The binder covers a broad, largely helical surface of human adenylate kinase isoenzyme 1. On one side, methionine, leucine and valine side chains form a nonpolar patch edged by charges. The other side is rich in arginine, with lysine, aspartate and threonine alongside.

Target sequence: MEEKLKKTKIIFVVGGPGSGKGTQCEKIVQKYGYTHLSTGDLLRSEVSSGSARGKKLSEIMEKGQLVPLETVLDMLRDAMVAKVNTSKGFLIDGYPREVQQGEEFERRIGQPTLLLYVDAGPETMTQRLLKRGETSGRVDDNEETIKKRLETYYKATEPVIAFYEKRGIVRKVNAEGSVDSVFSQVCTHLDALK

Starting minibinder, 74 residues: SLEAEAALFLRLFYKRFDGVTFREAREILKRVFKAAVDGEGYEEFTVKEKQQVYLFKNLFDDDELEALERRILR

Folding the sequences together gives this model.
């Protein structure tokens, strides 16, 4: 099973608040049939399952403690192994969030085929978040607060992108346009994979 | 669904803050979600509240936190 994971497409998807990453992931799954794995979904599902690992995770969360990286990777690996014989590829969402996470994924699971970097730039993402705030009733959302939130995102994300750019596998998607125009760019990159 | 999965983590939240009334715990929850999305009020938080902000940011991405705040805490 682990040898088959090395032959299976593994795609990291990175995108910040207001980038439209979630919508693009949904469209990718619909068109390509990739197995979508979110670390948040896996954690939530594991806890709800009542498994021994889920009970231990519940205890960790009740104490307000960090979920160990090794546990997150074990859940990812188990989910990938469970689907490897039928999956057309894996779409990994919400991971990695830092370089160490990427390095440990490669060591324990396998090399990513591609990193899709879904980015609309700070100006467009700011305006999307401002508009979203207007419809949600968050009257104290302002441009300054949103810009600080985005600054934090970009500072955390830059080292991850740089790390994978050295590997030649980053594909930046300009997410400023319509959902469909952005998805056309995504398809260009995914169709180039064998 | 996100709402169904979130219900379990809300139960864990209320258990962690069971020394206060349900109304008080709900007000803490509102502050924690808002801080997880925006960073607002974080400096004034107790250690327990700060830990909870960190936990929610690890369980949910920014878009999910925003959606949950709108749906659960209205």

All structures and binding effects here come from computation rather than experiment. Each design is made from, and compared with, the current lead, meaning the best design so far.

## Design 1: L55V

Binder L55 lies in helix 3. Its contacts are unknown because the starting design cannot be placed reliably on the target. L55V likely favors complex formation, and strongly.

The binder now takes a defined position, with V55 against target M61 and G64. A shorter side chain may fit better this close to the target backbone. This design becomes the current lead.

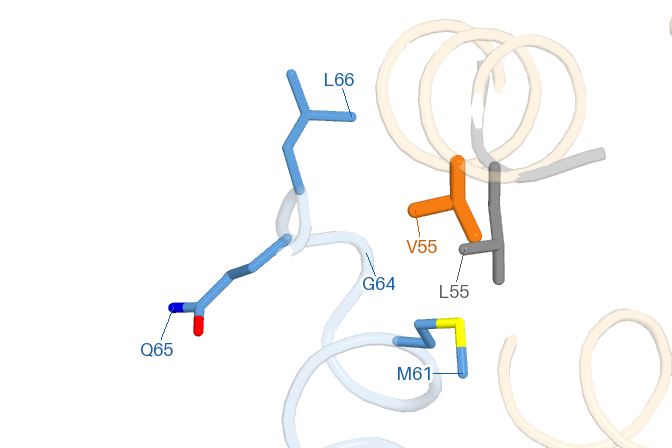
L55V with target M61, G64, Q65 and L66, showing the old side chain in gray, the new one in orange and target residues in blue. Only one of the repeated predictions is pictured each time, with dashes for its possible hydrogen bonds; the text goes by what most predictions agree on, which may be fewer bonds.

## Design 2: L12N

Binder L12, in helix 1, rests on target M61 and E62. Predicted affinity for the L12N variant goes down sharply.

No reliable binding arrangement remains. A polar amide is probably a poor substitute for leucine against methionine. The current lead keeps L12.

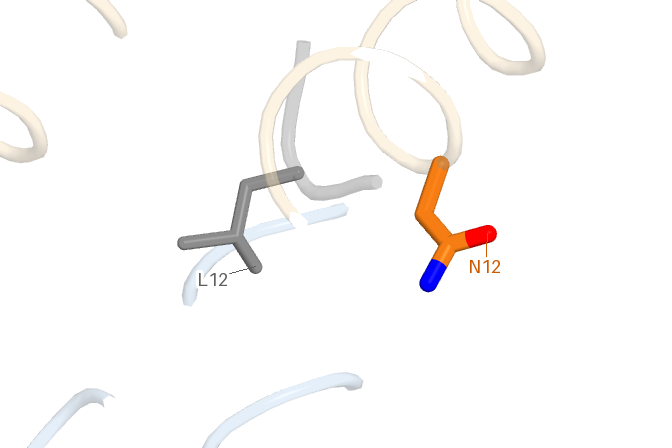
L12N, with the old binder laid onto the new pose and no target residue near enough to draw.

## Design 3: E69D

The binder is changed by E69D in helix 4, where the glutamate lies against target R138 and forms a salt bridge with it. What follows for predicted binding is severe impairment.

The binder's placement becomes uncertain. Aspartate keeps the charge but is one methylene shorter, which suggests that reach matters here. E69 stays.

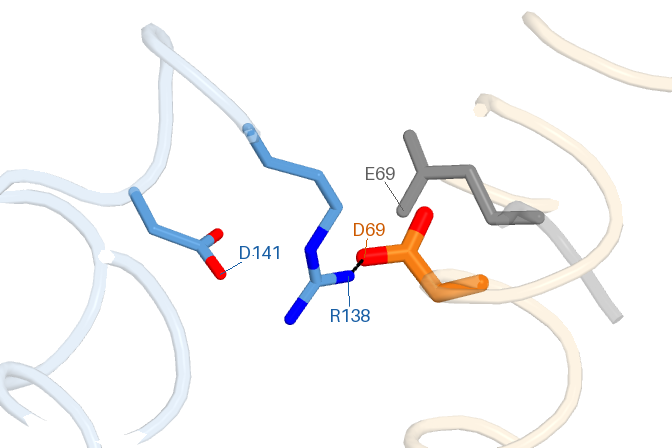
E69D with target R138 and D141.

## Design 4: V37L

Binder V37, in helix 2, sits against target R149. V37L likely leaves complex formation about unaffected.

L37 meets target R138 and makes a backbone hydrogen bond to R149. That arginine also trades its salt bridge with binder D38 for one with binder D62, so gains and losses may cancel. The replacement is not kept.

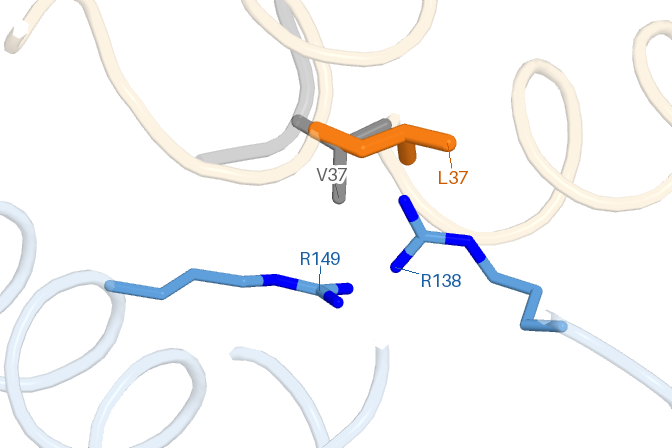
V37L with target R138 and R149.

## Design 5: D38S

Binder D38, in helix 2, forms salt bridges with target R138 and R149 and leans on T145 and R149, but lies near the target's negative D141. Predicted affinity for the D38S variant stays about the same.

S38 touches target R149 and makes a backbone hydrogen bond to T152, while helix 1 contacts shift. Relief from repulsion may offset the lost salt bridges. D38 is retained.

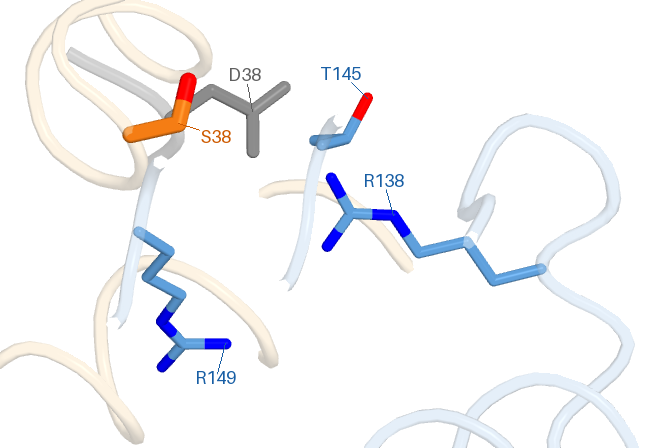
D38S with target R138, T145 and R149.

## Design 6: V37L and D38S

The binder is changed by V37L and D38S together. Both original residues contact target R149, and the aspartate also engages R138 and T145. What follows is a large predicted impairment of binding.

The complex has no dependable structure, so contacts cannot explain the result. Perhaps each original residue holds helix 2 in place when its neighbor changes. Replacements tolerated singly need not be tolerated together, and neither is kept.

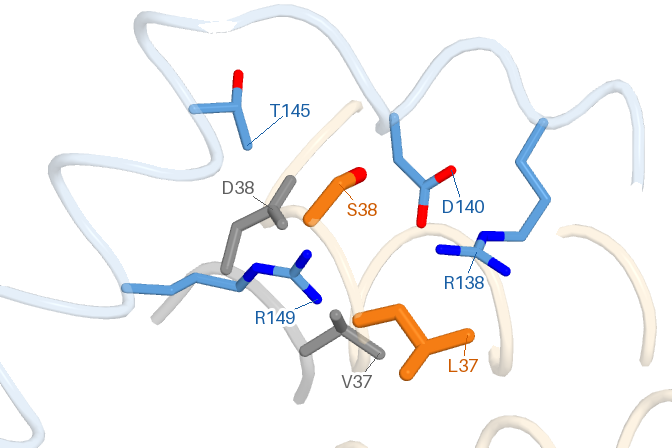
V37L and D38S with target R138, D140, T145 and R149.

## Design 7: F60Y

Binder F60, in the loop after helix 3, lies against target R44. F60Y likely disfavors complex formation by a wide margin.

The binder no longer settles into a clear position. Tyrosine adds only a hydroxyl, which may lack room or a hydrogen-bond partner here. F60 stays.

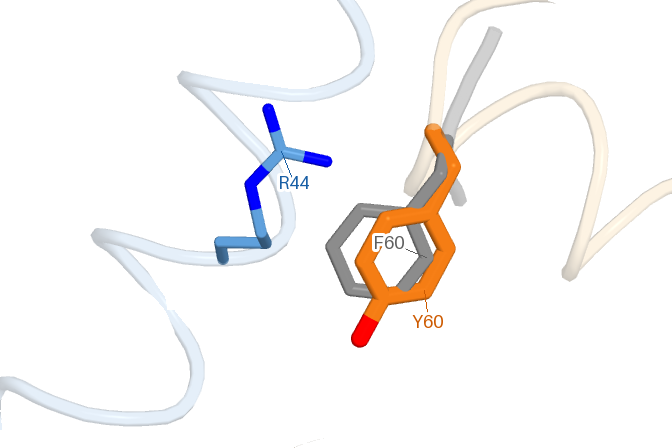
F60Y with target R44.

## Design 8: N58Q and R74Q

Binder N58, in helix 3, only grazes target L43, L66 and R97, and the binder's terminal R74 has no lasting target contact. Predicted affinity for the variant with N58Q and R74Q goes up greatly.

Q58 nestles against target L43, L66 and V67 and hydrogen-bonds to the V67 backbone, while binder Q74 stays unengaged. Extra reach at position 58 is a plausible explanation, but neither replacement is tested alone. Both enter the current lead.

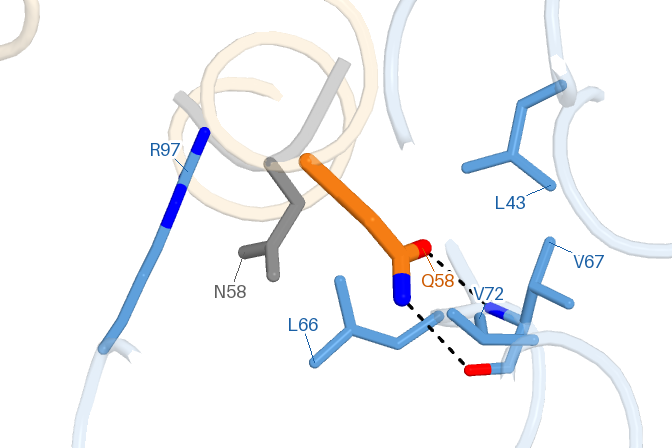
N58Q with target L43, L66, V67, V72 and R97.

## Design 9: D38S

The binder is again changed by D38S. In the current lead, D38 pairs with target R138, touches T145 and sits near the like-charged D141. What follows for modelled binding is essentially no net effect.

S38 just brushes those residues and target R149. Among other shifts, binder E43 gains a salt bridge with target K148, which may help balance the lost one. The replacement is set aside.

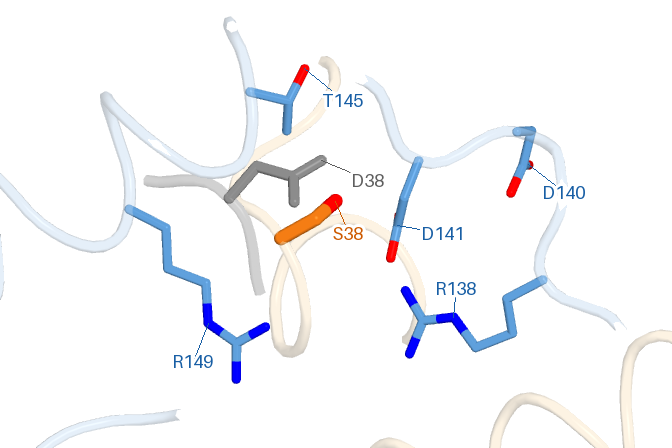
D38S with target R138, D140, D141, T145 and R149.

## Design 10: E40Y

Binder E40, in the loop after helix 2, makes only glancing contact with target T145. E40Y likely favors complex formation.

Y40 hydrogen-bonds to the backbone of target T145 and lies along K148 and R149. The ring probably suits the hydrocarbon stems of these long side chains, outweighing a lost hydrogen bond from binder R16 to the target K63 backbone. Y40 joins the current lead.

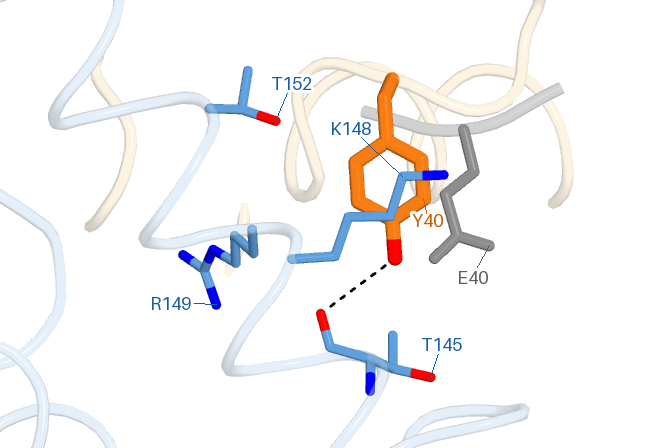
E40Y with target T145, K148, R149 and T152.

## Design 11: V37L

Binder V37 now both touches target R149 and makes a backbone hydrogen bond to it. Predicted affinity for the V37L variant goes down.

L37 keeps the touch but not the bond. Binder K34 comes near the like-charged target R149, and binder R16 loses its packing against target E62, K63 and G64. Since V37L is neutral in design 4, its cost seems to depend on the surrounding sequence. V37 stays.

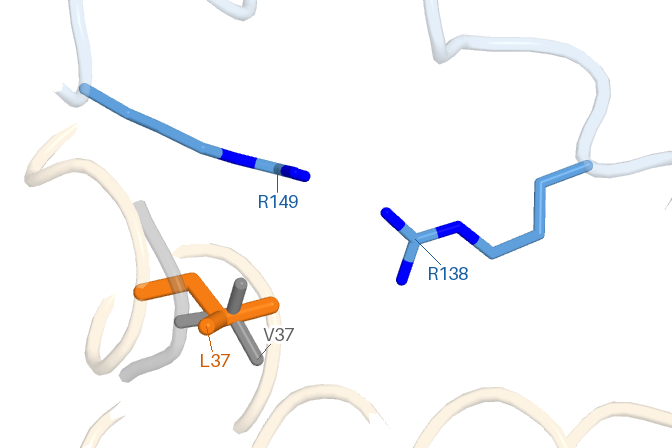
V37L with target R138 and R149.

## Design 12: R11H and Y40E

The binder is changed by R11H and Y40E. Its R11, in helix 1, has no persistent target partner, whereas Y40 engages target T145, K148 and R149. What follows for predicted binding is little net effect.

H11 is likewise unengaged, and E40 only skims target T152. Given design 10, losing tyrosine should cost something. R11H or new contacts, such as binder L12 with target E62, may compensate, but the cause is unclear. Neither replacement is carried forward.

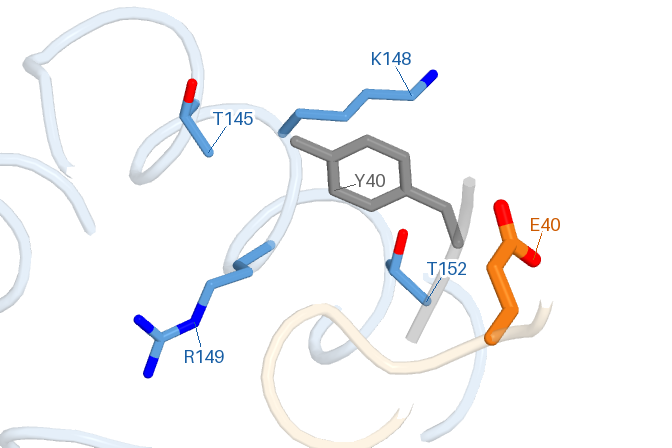
Y40E with target T145, K148, R149 and T152.

## Design 13: L8V

Binder L8, in helix 1, rests on target V47. L8V likely leaves complex formation much as it is.

V8 scarcely reaches target V47 and S48. The leucine contact may contribute little, or shifts elsewhere may make up for it. The current lead keeps L8.

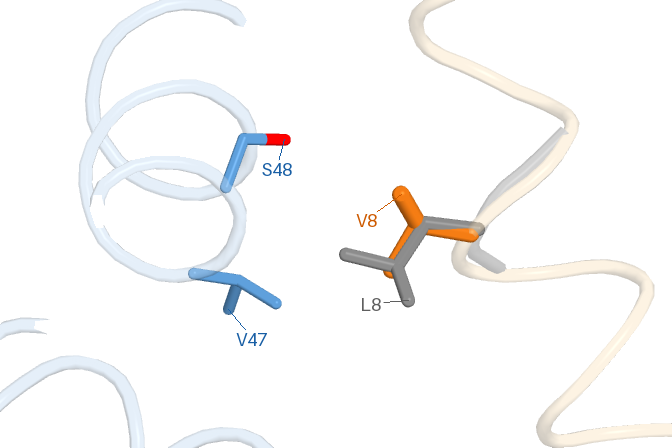
L8V with target V47 and S48.

## Design 14: Y54G

Binder Y54, in helix 3, lies against target L66. Predicted affinity for the Y54G variant goes down.

G54 hardly meets that leucine, and helix 1 contacts rearrange, with binder L8 and F9 leaving target V47. Glycine probably costs both nonpolar contact and helix stability. Y54 is retained.

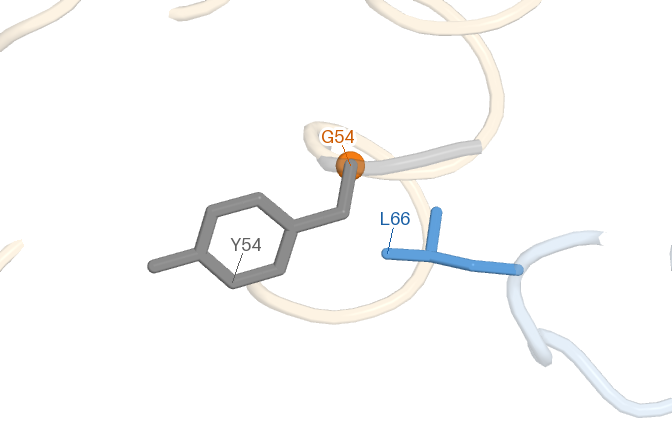
Y54G with target L66.

## Design 15: R16L and Y40E

The binder is changed by R16L and Y40E. Its R16, in helix 1, spans target E62, K63 and G64 and hydrogen-bonds to the E62 backbone, while its Y40 engages target T145, K148 and R149. What follows for predicted binding is impairment.

L16 touches only target E62, and binder E40 sits near the negative target D140. Lost contacts and repulsion may both contribute. Design 12 tolerates Y40E, which casts suspicion on R16L without isolating it. Neither is kept.

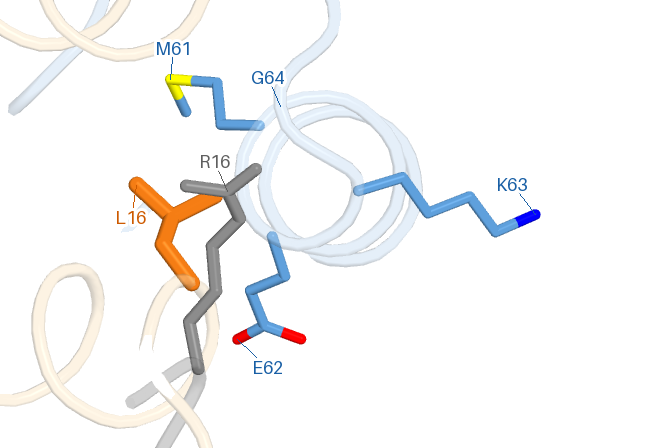
R16L with target M61, E62, K63 and G64.

## The best-ranked design

Design 10, carrying E40Y, L55V, N58Q and R74Q, finishes as the lead. It has a confidently modelled interface and is predicted to bind far better than the start.

Its sequence: SLEAEAALFLRLFYKRFDGVTFREAREILKRVFKAAVDGYGYEEFTVKEKQQVYVFKQLFDDDELEALERRILQ

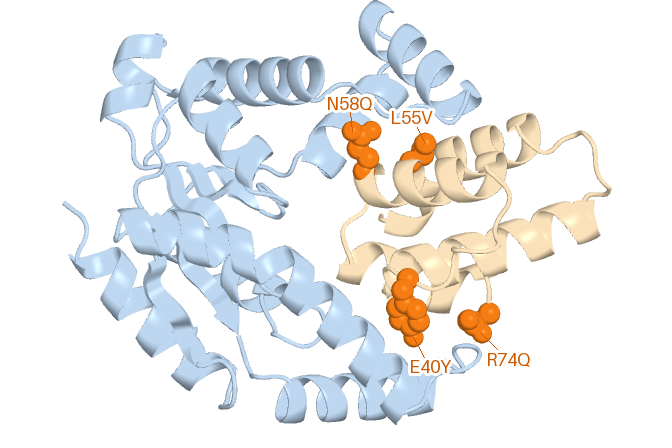
The whole final complex, with the target pale blue, the binder pale orange and side chains that differ from the start as orange spheres.

## What this target wants

At the nonpolar patch, the predictions favor a closely fitted helix 3: compact V55 against target M61 and G64, and Y54 against target L66. Binder Q58, favored together with Q74, reaches the target V67 backbone. Nearby, they favor nonpolar L12 on the binder, F60 against target R44, and probably the long, hydrogen-bonding R16 beside target E62.

On the arginine-rich side, they favor the full reach of binder E69 toward target R138, small V37 beside target R149 and, less firmly, aromatic Y40 along target K148 and R149. Binder positions 8 and 38 each tolerate the smaller residue tried.

The predictions argue against leucine at binder position 55, asparagine at 12, glycine at 54, tyrosine at 60 and aspartate at 69. Leucine at 37 is also best avoided, especially alongside serine at 38.